Mutating a minibinder against a DUF6916 family protein

The target is a DUF6916 family protein from Terasakiella pusilla.

Target sequence: MSEKLLVLEDFQDKVQHPFVLELDEETQITFTLTDCISTTVQEFPDRKRDPFHLIFTAPKTLRIPQGTYPLTHDTLGQNLLFLVPVGEKDDTIIYQVIFS

Starting binder sequence: SKEEENELARYALITMIFPVEDKGYPEDIPVNWTTKFVEMKKLEIKEVVEKLFEEAKEIVKKEKGKKMAVIAVLKIDDKDNVVETVLYGRKLN

Modelled complex:
């Protein structure tokens, strides 16, 4: 999992695509990728990529805590993503994923 | 701007601690993390970031392997939109 170097360009054409987390055979959460953004850096000299971040939304009724989860996209496959809940908007929770 | 530096705003402060592998770069998945939500002035960010790095150093003192911290400073507006994200990164050991 950590051997694949994901970059901003891997996600740019997947905005508004679903990324699915399967909690068990009966329960899944669909995250919608809403934004892919190059991230500003201060005092961070040892980087392996140009940093970026992703914004996902998911239903408010299926809130999960901050953590690393395997999310599956149709063509990108399954990747472990560190999701941080950062806000709520309408009936959704907003999560950020940071790639540094 | 000096006026921007003194404006109170809401921030999320995400500290992520990563193992550093053979290539010298941090891995993608943190092994430890904390998140704090605060209201502070922009001019206070650097001091707070320094304190967060010191806290991260304390966390890894008893851990094996080289670690690096990345601190994300997220500015959050009154509608819960993240309107700015800035990263700081530093080796811990």
């Amino acid at each position: 999992m950590s051997e694949k170097l994901l970059v901003l360009e891997d996600f740019q054409d997947k905005v508004q695509h679903p990324f699915v987390l399967e909690l068990d055979e009966e329960t899944q959460i669909t995250f919608t990728l809403t934004d892919c953004i190059s991230t500003t850096v201060q005092e961070f000299p040892d980087r392996k990529r140009d940093p970026f971040h992703l914004i996902f939304t998911a239903p408010k009724t299926l809130r999960i805590p901050q953590g690393t989860y395997p999310l599956t996209h149709d063509t990108l496959g399954q990747n472990l993503l560190f999701l941080v809940p950062v806000g709520e908007k309408d009936d959704t929770i907003i999560y950020q994923v940071i790639f540094s | 701007s000096k006026e921007e530096e003194n404006e109170l705003a809401r921030y999320a402060l995400i500290t992520m601690i990563f193992p550093v592998e053979d290539k010298g770069y941090p891995e993608d998945i943190p092994v430890n993390w904390t998140t704090k939500f605060v209201e502070m002035k922009k001019l206070e960010i650097k001091e707070v970031v320094e304190k967060l790095f010191e806290e991260a150093k304390e966390i890894v003192k008893k851990e094996k392997g080289k670690k690096m911290a990345v601190i994300a400073v997220l500015k959050i507006d009154d509608k819960d939109n993240v309107v700015e994200t800035v990263l700081y990164g530093r080796k811990l050991n």

All structures and binding effects here, however plausible, are computed predictions rather than measurements.

Trial 1 makes F37Y in the starting design, which is the template until a better variant replaces it. Phe37, on binder strand 2, rests against target Val86. Seemingly, the variant's predicted affinity is about the same as the template's. Tyr37 only grazes target Pro85, and its hydroxyl appears to add nothing useful. Phe37 stays.

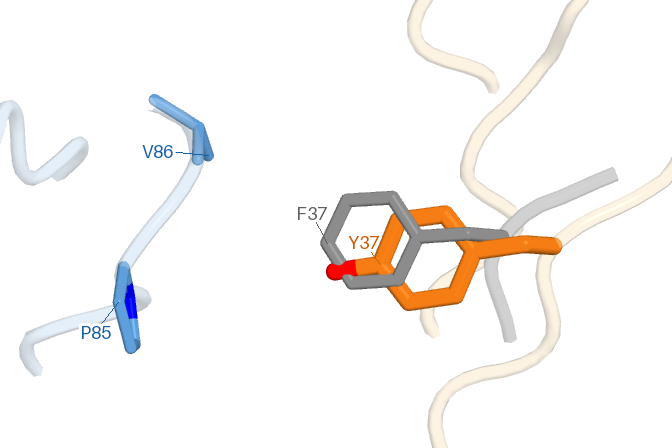
F37Y beside target Pro85 and Val86, with the old side chain gray, the new one orange and target residues blue. In every panel, a dashed line is a polar contact in that particular model; some don't hold up in repeat predictions, and the text doesn't count them.

Trial 2 is K91Y, on binder strand 4, where Lys91 forms a salt bridge with target Asp46. The predicted effect is that binding gets stronger. Tyr91 lies against target Pro45, which binder Met68 now also reaches. Aromatic rings stack well on proline, and that may be worth more than an exposed charge pair. This variant becomes the template.

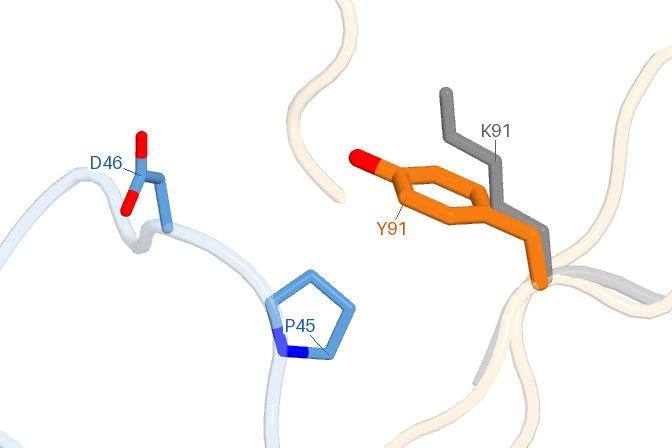
K91Y with target Pro45 and Asp46.

Trial 3 is I29V/G89A. Binder loop residue Ile29 contacts target Thr68 and Leu80, while Gly89, on strand 4, skims target Gln42 through Pro45. Entry note: this variant is predicted to bind more tightly than the template. Val29 keeps both partners. Ala89 meets target Phe44 and makes a backbone hydrogen bond with target Glu43, as glycine did in the starting design. Binder Glu27 gains a salt bridge to target Lys48. Alanine may steady the strand pairing, but neither mutation is tested alone. Both are carried forward.

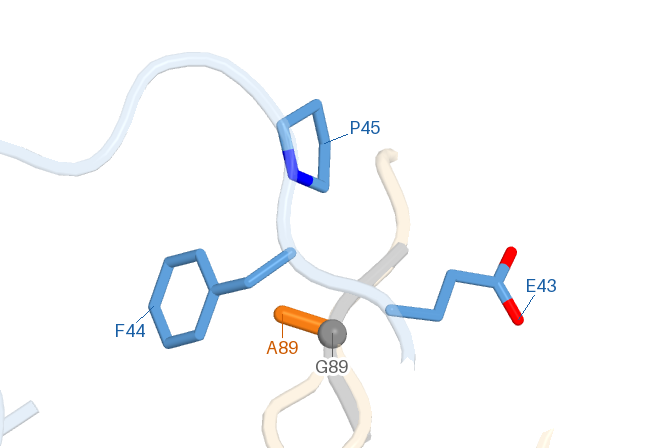
G89A with target Glu43, Phe44 and Pro45.

Trial 4 is I76L, on binder strand 3, where Ile76 brushes target Val86. The variant's computed affinity seems lower than the template's. Leu76 makes the same faint contact, so the contacts do not explain the drop. Perhaps the strand prefers beta-branched isoleucine, which stays.

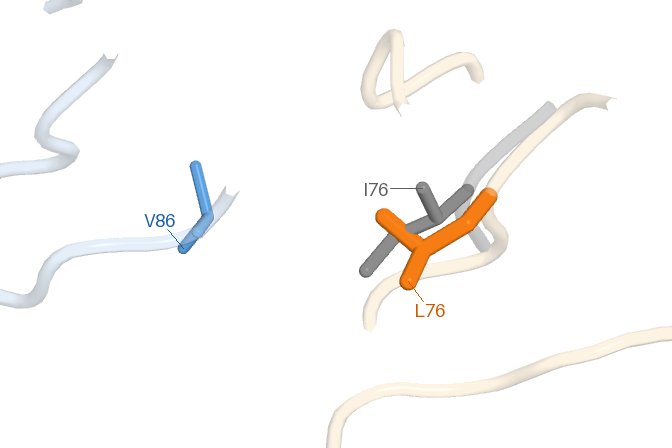
I76L with target Val86.

Trial 5 is M16A. Met16, on binder strand 1, sits against target Phe82 and Ile98. The expected effect is that binding gets much weaker. Ala16 hardly reaches Phe82, and binder Pro26 and Glu27 lose contacts as Tyr25 gains some. A methyl group is probably too small to cover this hydrophobic patch. The mutation is dropped.

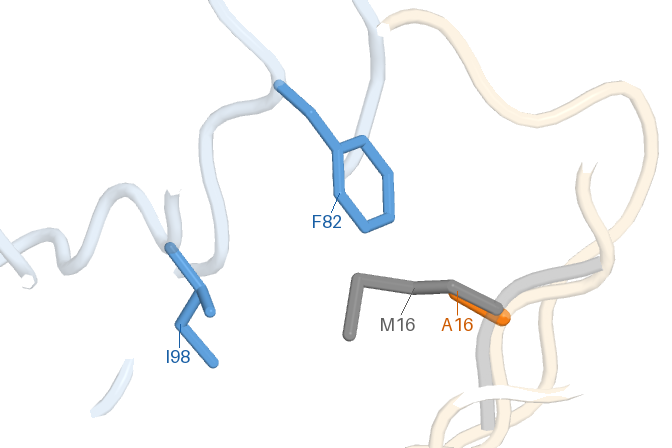
M16A with target Phe82 and Ile98.

Trial 6 is M68L, on binder strand 3, where Met68 leans on target Phe44. Entry note: the variant binds less tightly than the template in the prediction. Leu68 still meets Phe44, but binder Pro26, Glu27 and Leu74 lose packing elsewhere. The branched, less flexible side chain may shift how the binder sits. Met68 stays.

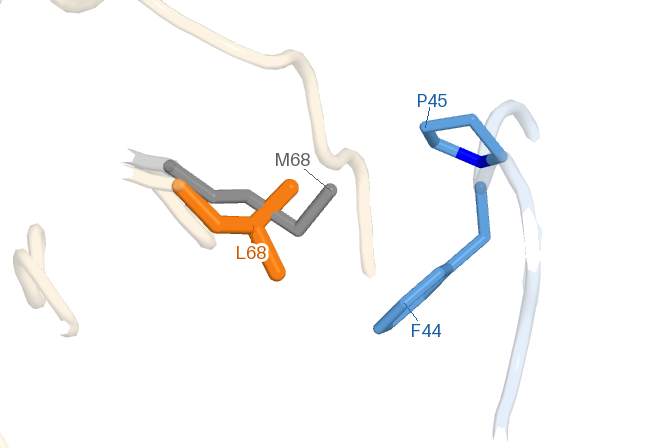
M68L with target Phe44 and Pro45.

Trial 7 is F18A. Phe18, on binder strand 1, has only a glancing contact with target Ser100. Seemingly, predicted affinity is far below the template's. The variant cannot be placed on the target with confidence, so its contacts are unknown. The ring may support the binder's own fold, and it is retained.

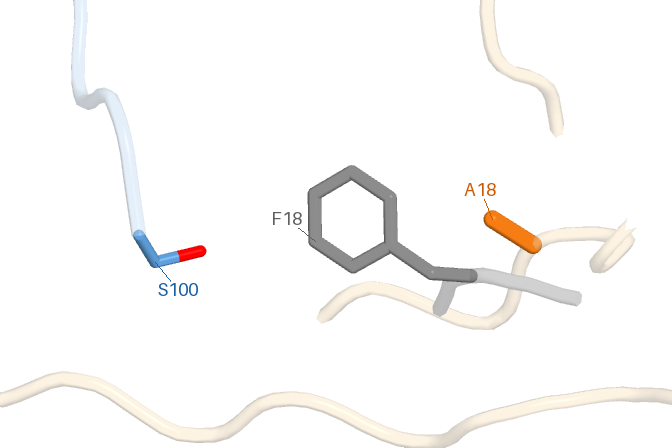
F18A, laid onto the template's pose, with target Ser100.

Trial 8 is A72W/Y91H. Ala72, on binder strand 3, just reaches target Ile98, while binder Tyr91 contacts target Pro45 and hydrogen-bonds to Asp46. The modelled effect is that binding gets much weaker. His91 keeps both of those interactions. Trp72 presses on target Thr39, Phe52, His53, Ile98 and Phe99 and hydrogen-bonds to Ser100, while binder Pro26 and Glu27 lose contacts. Tryptophan may overcrowd the interface, although histidine could share the blame. Neither is kept.

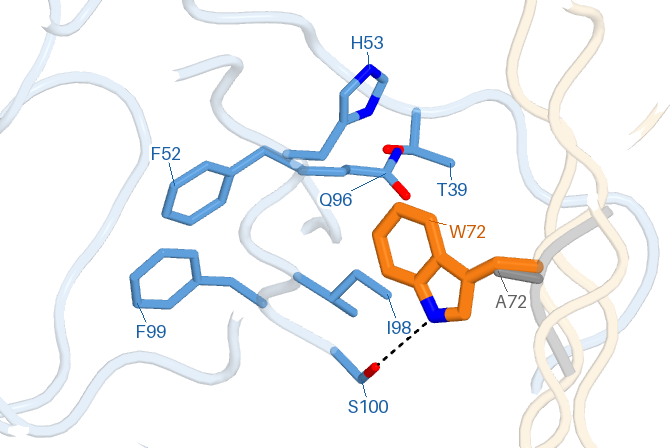
A72W with target Thr39, Phe52, His53, Gln96, Ile98, Phe99 and Ser100.

Trial 9 is L74T, on binder strand 3, where Leu74 touches target Val86 and Gln96. Entry note: the variant is computed to bind more tightly than the template. Thr74 hydrogen-bonds to Gln96, binder Ala72 settles against target Ile98, and binder Val82 trades target Val86 for Ile55. Threonine plausibly offers the glutamine amide a polar partner while suiting the strand. This variant becomes the template.

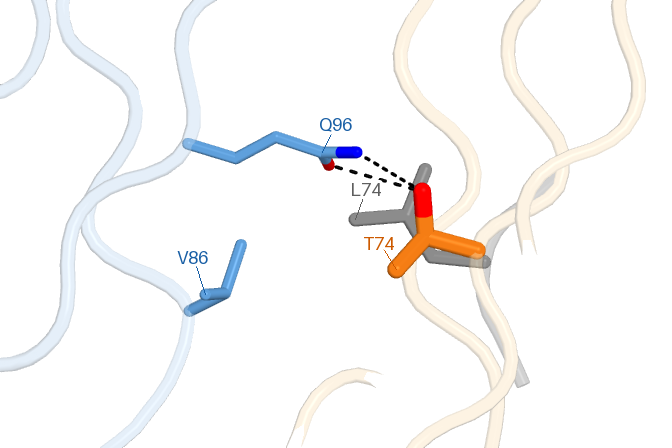
L74T with target Val86 and Gln96.

Trial 10 is E27Q/R90M. Binder Glu27, in a loop, and Arg90, on strand 4, form salt bridges with target Lys48 and Glu43, respectively. Predicted affinity appears lower than the template's. Neither new residue holds a lasting contact, and binder Asp28 also loses its bridge to Lys48. Lost charge pairing is a likely cause, though the two mutations' shares are unresolved. The template stands.

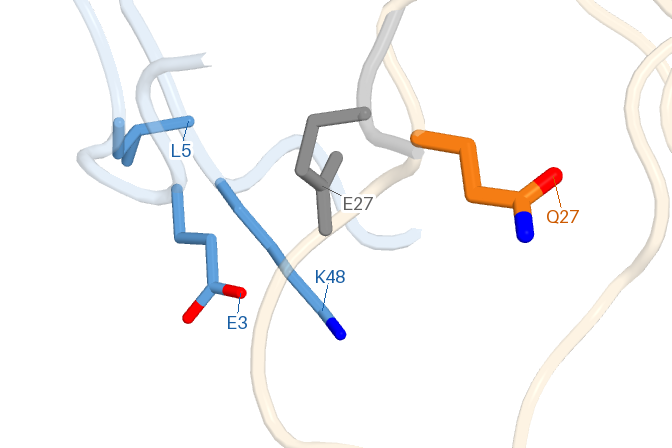
E27Q with target Glu3, Leu5 and Lys48.

Trial 11 is P30M/F37M. Binder loop residue Pro30 lies on target Phe82, and binder Phe37 on target Val86. The predicted effect is weaker binding. Met30 still meets Phe82, but Met37 scarcely reaches Val86, and binder Glu27 and Asp28 lose their salt bridges. Removing proline may loosen the loop, and removing the aromatic ring may cost packing. Both mutations are dropped.

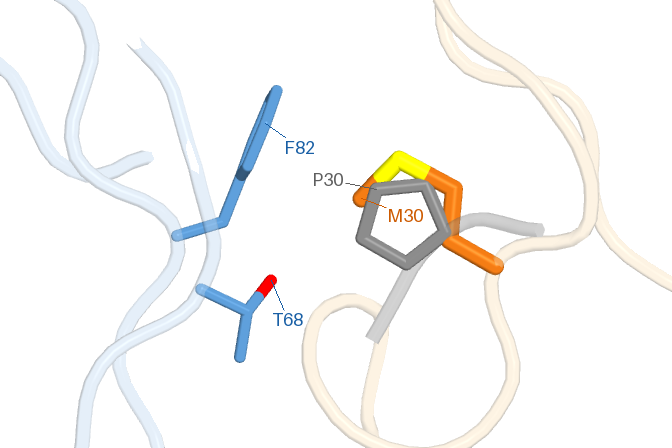
P30M with target Thr68 and Phe82.

Trial 12 is T35H/N81W. Thr35, on binder strand 2, hydrogen-bonds to target Gln66, and binder loop residue Asn81 to target Lys89. Entry note: this variant is expected to bind less tightly than the template. His35 keeps the bond and adds contact with target Val84 and Pro85. Trp81 gives up its bond and lies against target Lys89 and Ile94. The added bulk may not repay the lost polar interaction, but neither mutation is isolated. The template is unchanged.

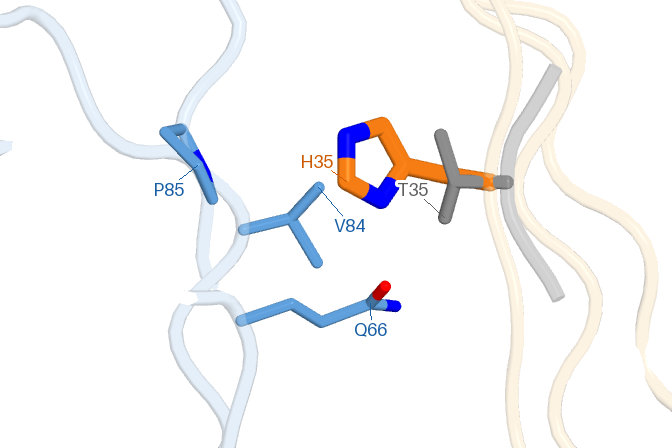
T35H with target Gln66, Val84 and Pro85.

Trial 13 is I76L/A89I. Binder Ile76 now rests on target Val86, while binder Ala89 touches target Phe44 and pairs with the backbone of Glu43. Seemingly, computed affinity is about the same as the template's. Leu76 only grazes Val86, and Ile89 contacts target Val41 and Phe44 without the backbone bond. Gains and losses may cancel. Ile89 could be offsetting the cost of I76L seen in trial 4, though that template was different. Neither is kept.

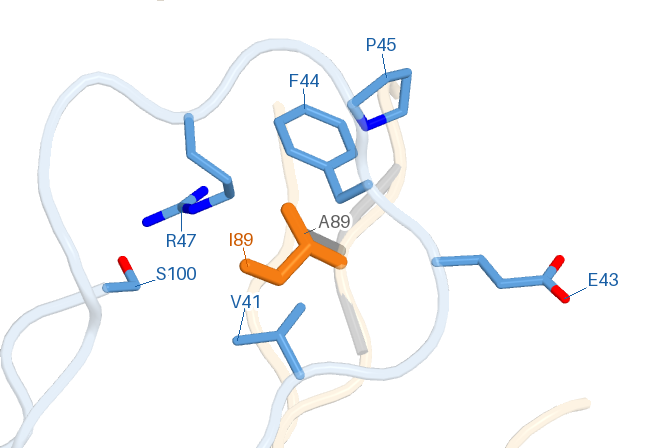
A89I with target Val41, Glu43, Phe44, Pro45, Arg47 and Ser100.

Trial 14 is E27L, at the binder loop position that pairs with target Lys48. The expected effect is that binding gets neither clearly stronger nor weaker. Leu27 makes a backbone hydrogen bond with target Ser2 and touches Glu3. These contacts may make up for the bridges that binder positions 27 and 28 both lose to Lys48. Glu27 stays.

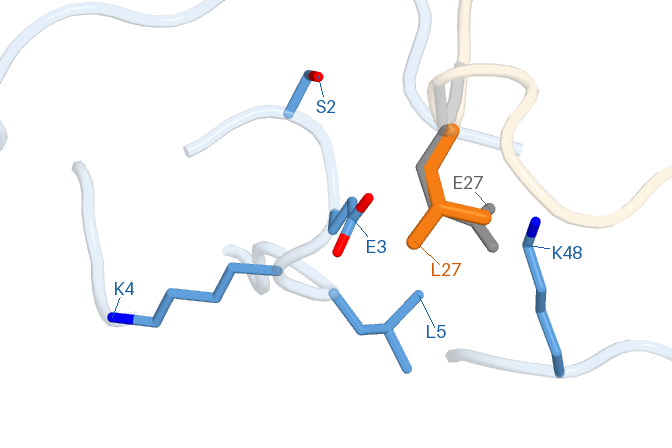
E27L with target Ser2, Glu3, Lys4, Leu5 and Lys48.

Trial 15 is P30H/Y88R. Binder Pro30 contacts target Phe82, and Tyr88, on binder strand 4, contacts target Gln42. Entry note: the variant is predicted to bind less tightly than the template. His30 remains on Phe82, and Arg88 hydrogen-bonds to Gln42 and touches target Glu43. Binder Glu27 and Asp28 both let go of target Lys48, with Glu27 turning to target Arg49. As in trial 11, losing proline may disturb the loop, but a second mutation again clouds the reading. Neither is kept.

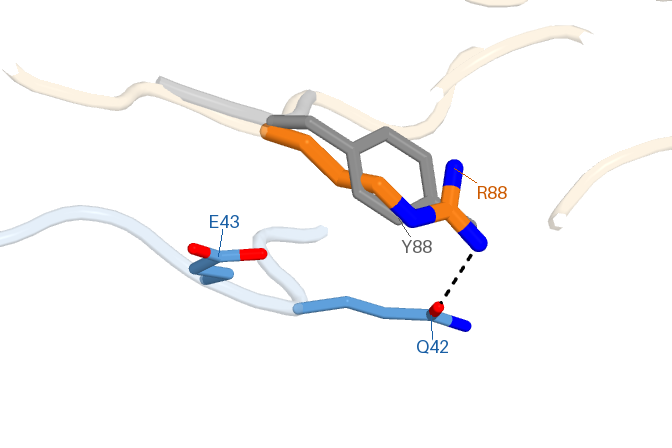
Y88R with target Gln42 and Glu43.

Trial 16 is V86I. The binder's own Val86, on strand 4, touches target Thr40 and Gln42. Predicted affinity seems about equal to the template's. Ile86 keeps only Thr40, and binder Leu87 slips off target Phe44. Either beta-branched residue apparently serves here, and the template stands.

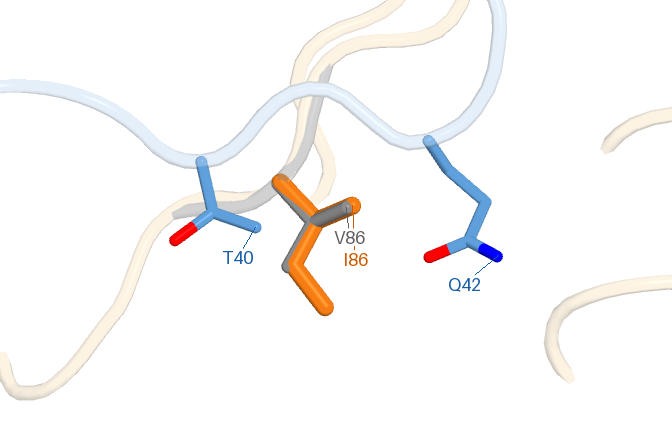
V86I with target Thr40 and Gln42.

The best design overall comes from trial 9 and carries I29V/L74T/G89A/K91Y. It is predicted to bind far better than the starting design, with a confidently modelled interface.

Final binder sequence: SKEEENELARYALITMIFPVEDKGYPEDVPVNWTTKFVEMKKLEIKEVVEKLFEEAKEIVKKEKGKKMAVIAVTKIDDKDNVVETVLYARYLN

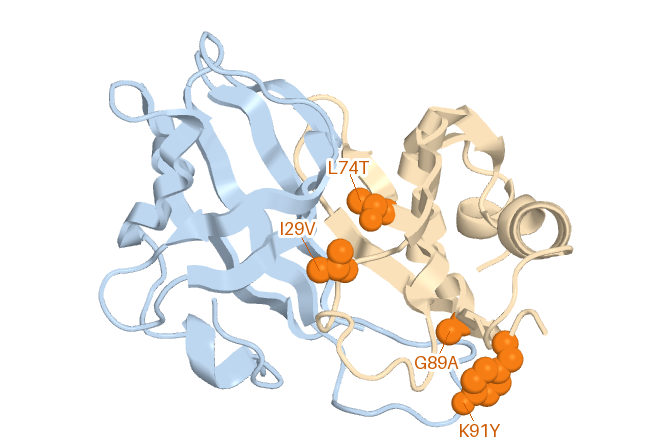
The final complex, with the target pale blue, the binder pale orange and the I29V/L74T/G89A/K91Y side chains as orange spheres.

The predictions favor a binder whose strand 4 pairs, through Leu87 and Ala89, with the backbone of target Thr40, Gln42 and Glu43. Beside that pairing, they favor tyrosine at binder position 91 against target Pro45, and methionine over leucine at 68 against target Phe44. The target's hydrophobic Phe82 and Ile98 call for a long nonpolar side chain such as binder Met16, with binder Pro30 and Trp33 also covering Phe82. Target Gln96 is better served by a small hydrogen-bonding threonine at binder position 74 than by leucine.

The predictions argue against cutting binder Met16 or Phe18 to alanine, or changing Ile76 alone to leucine, so even residues with little target contact can matter. Less certainly, because the evidence comes from paired mutations, they favor keeping binder Pro30 and Arg90, a small residue at 72, and compact polar residues at 35 and 81. F37Y, E27L and V86I are tolerated without predicted gain, and extra contacts from a bulky side chain are no assurance of tighter predicted binding.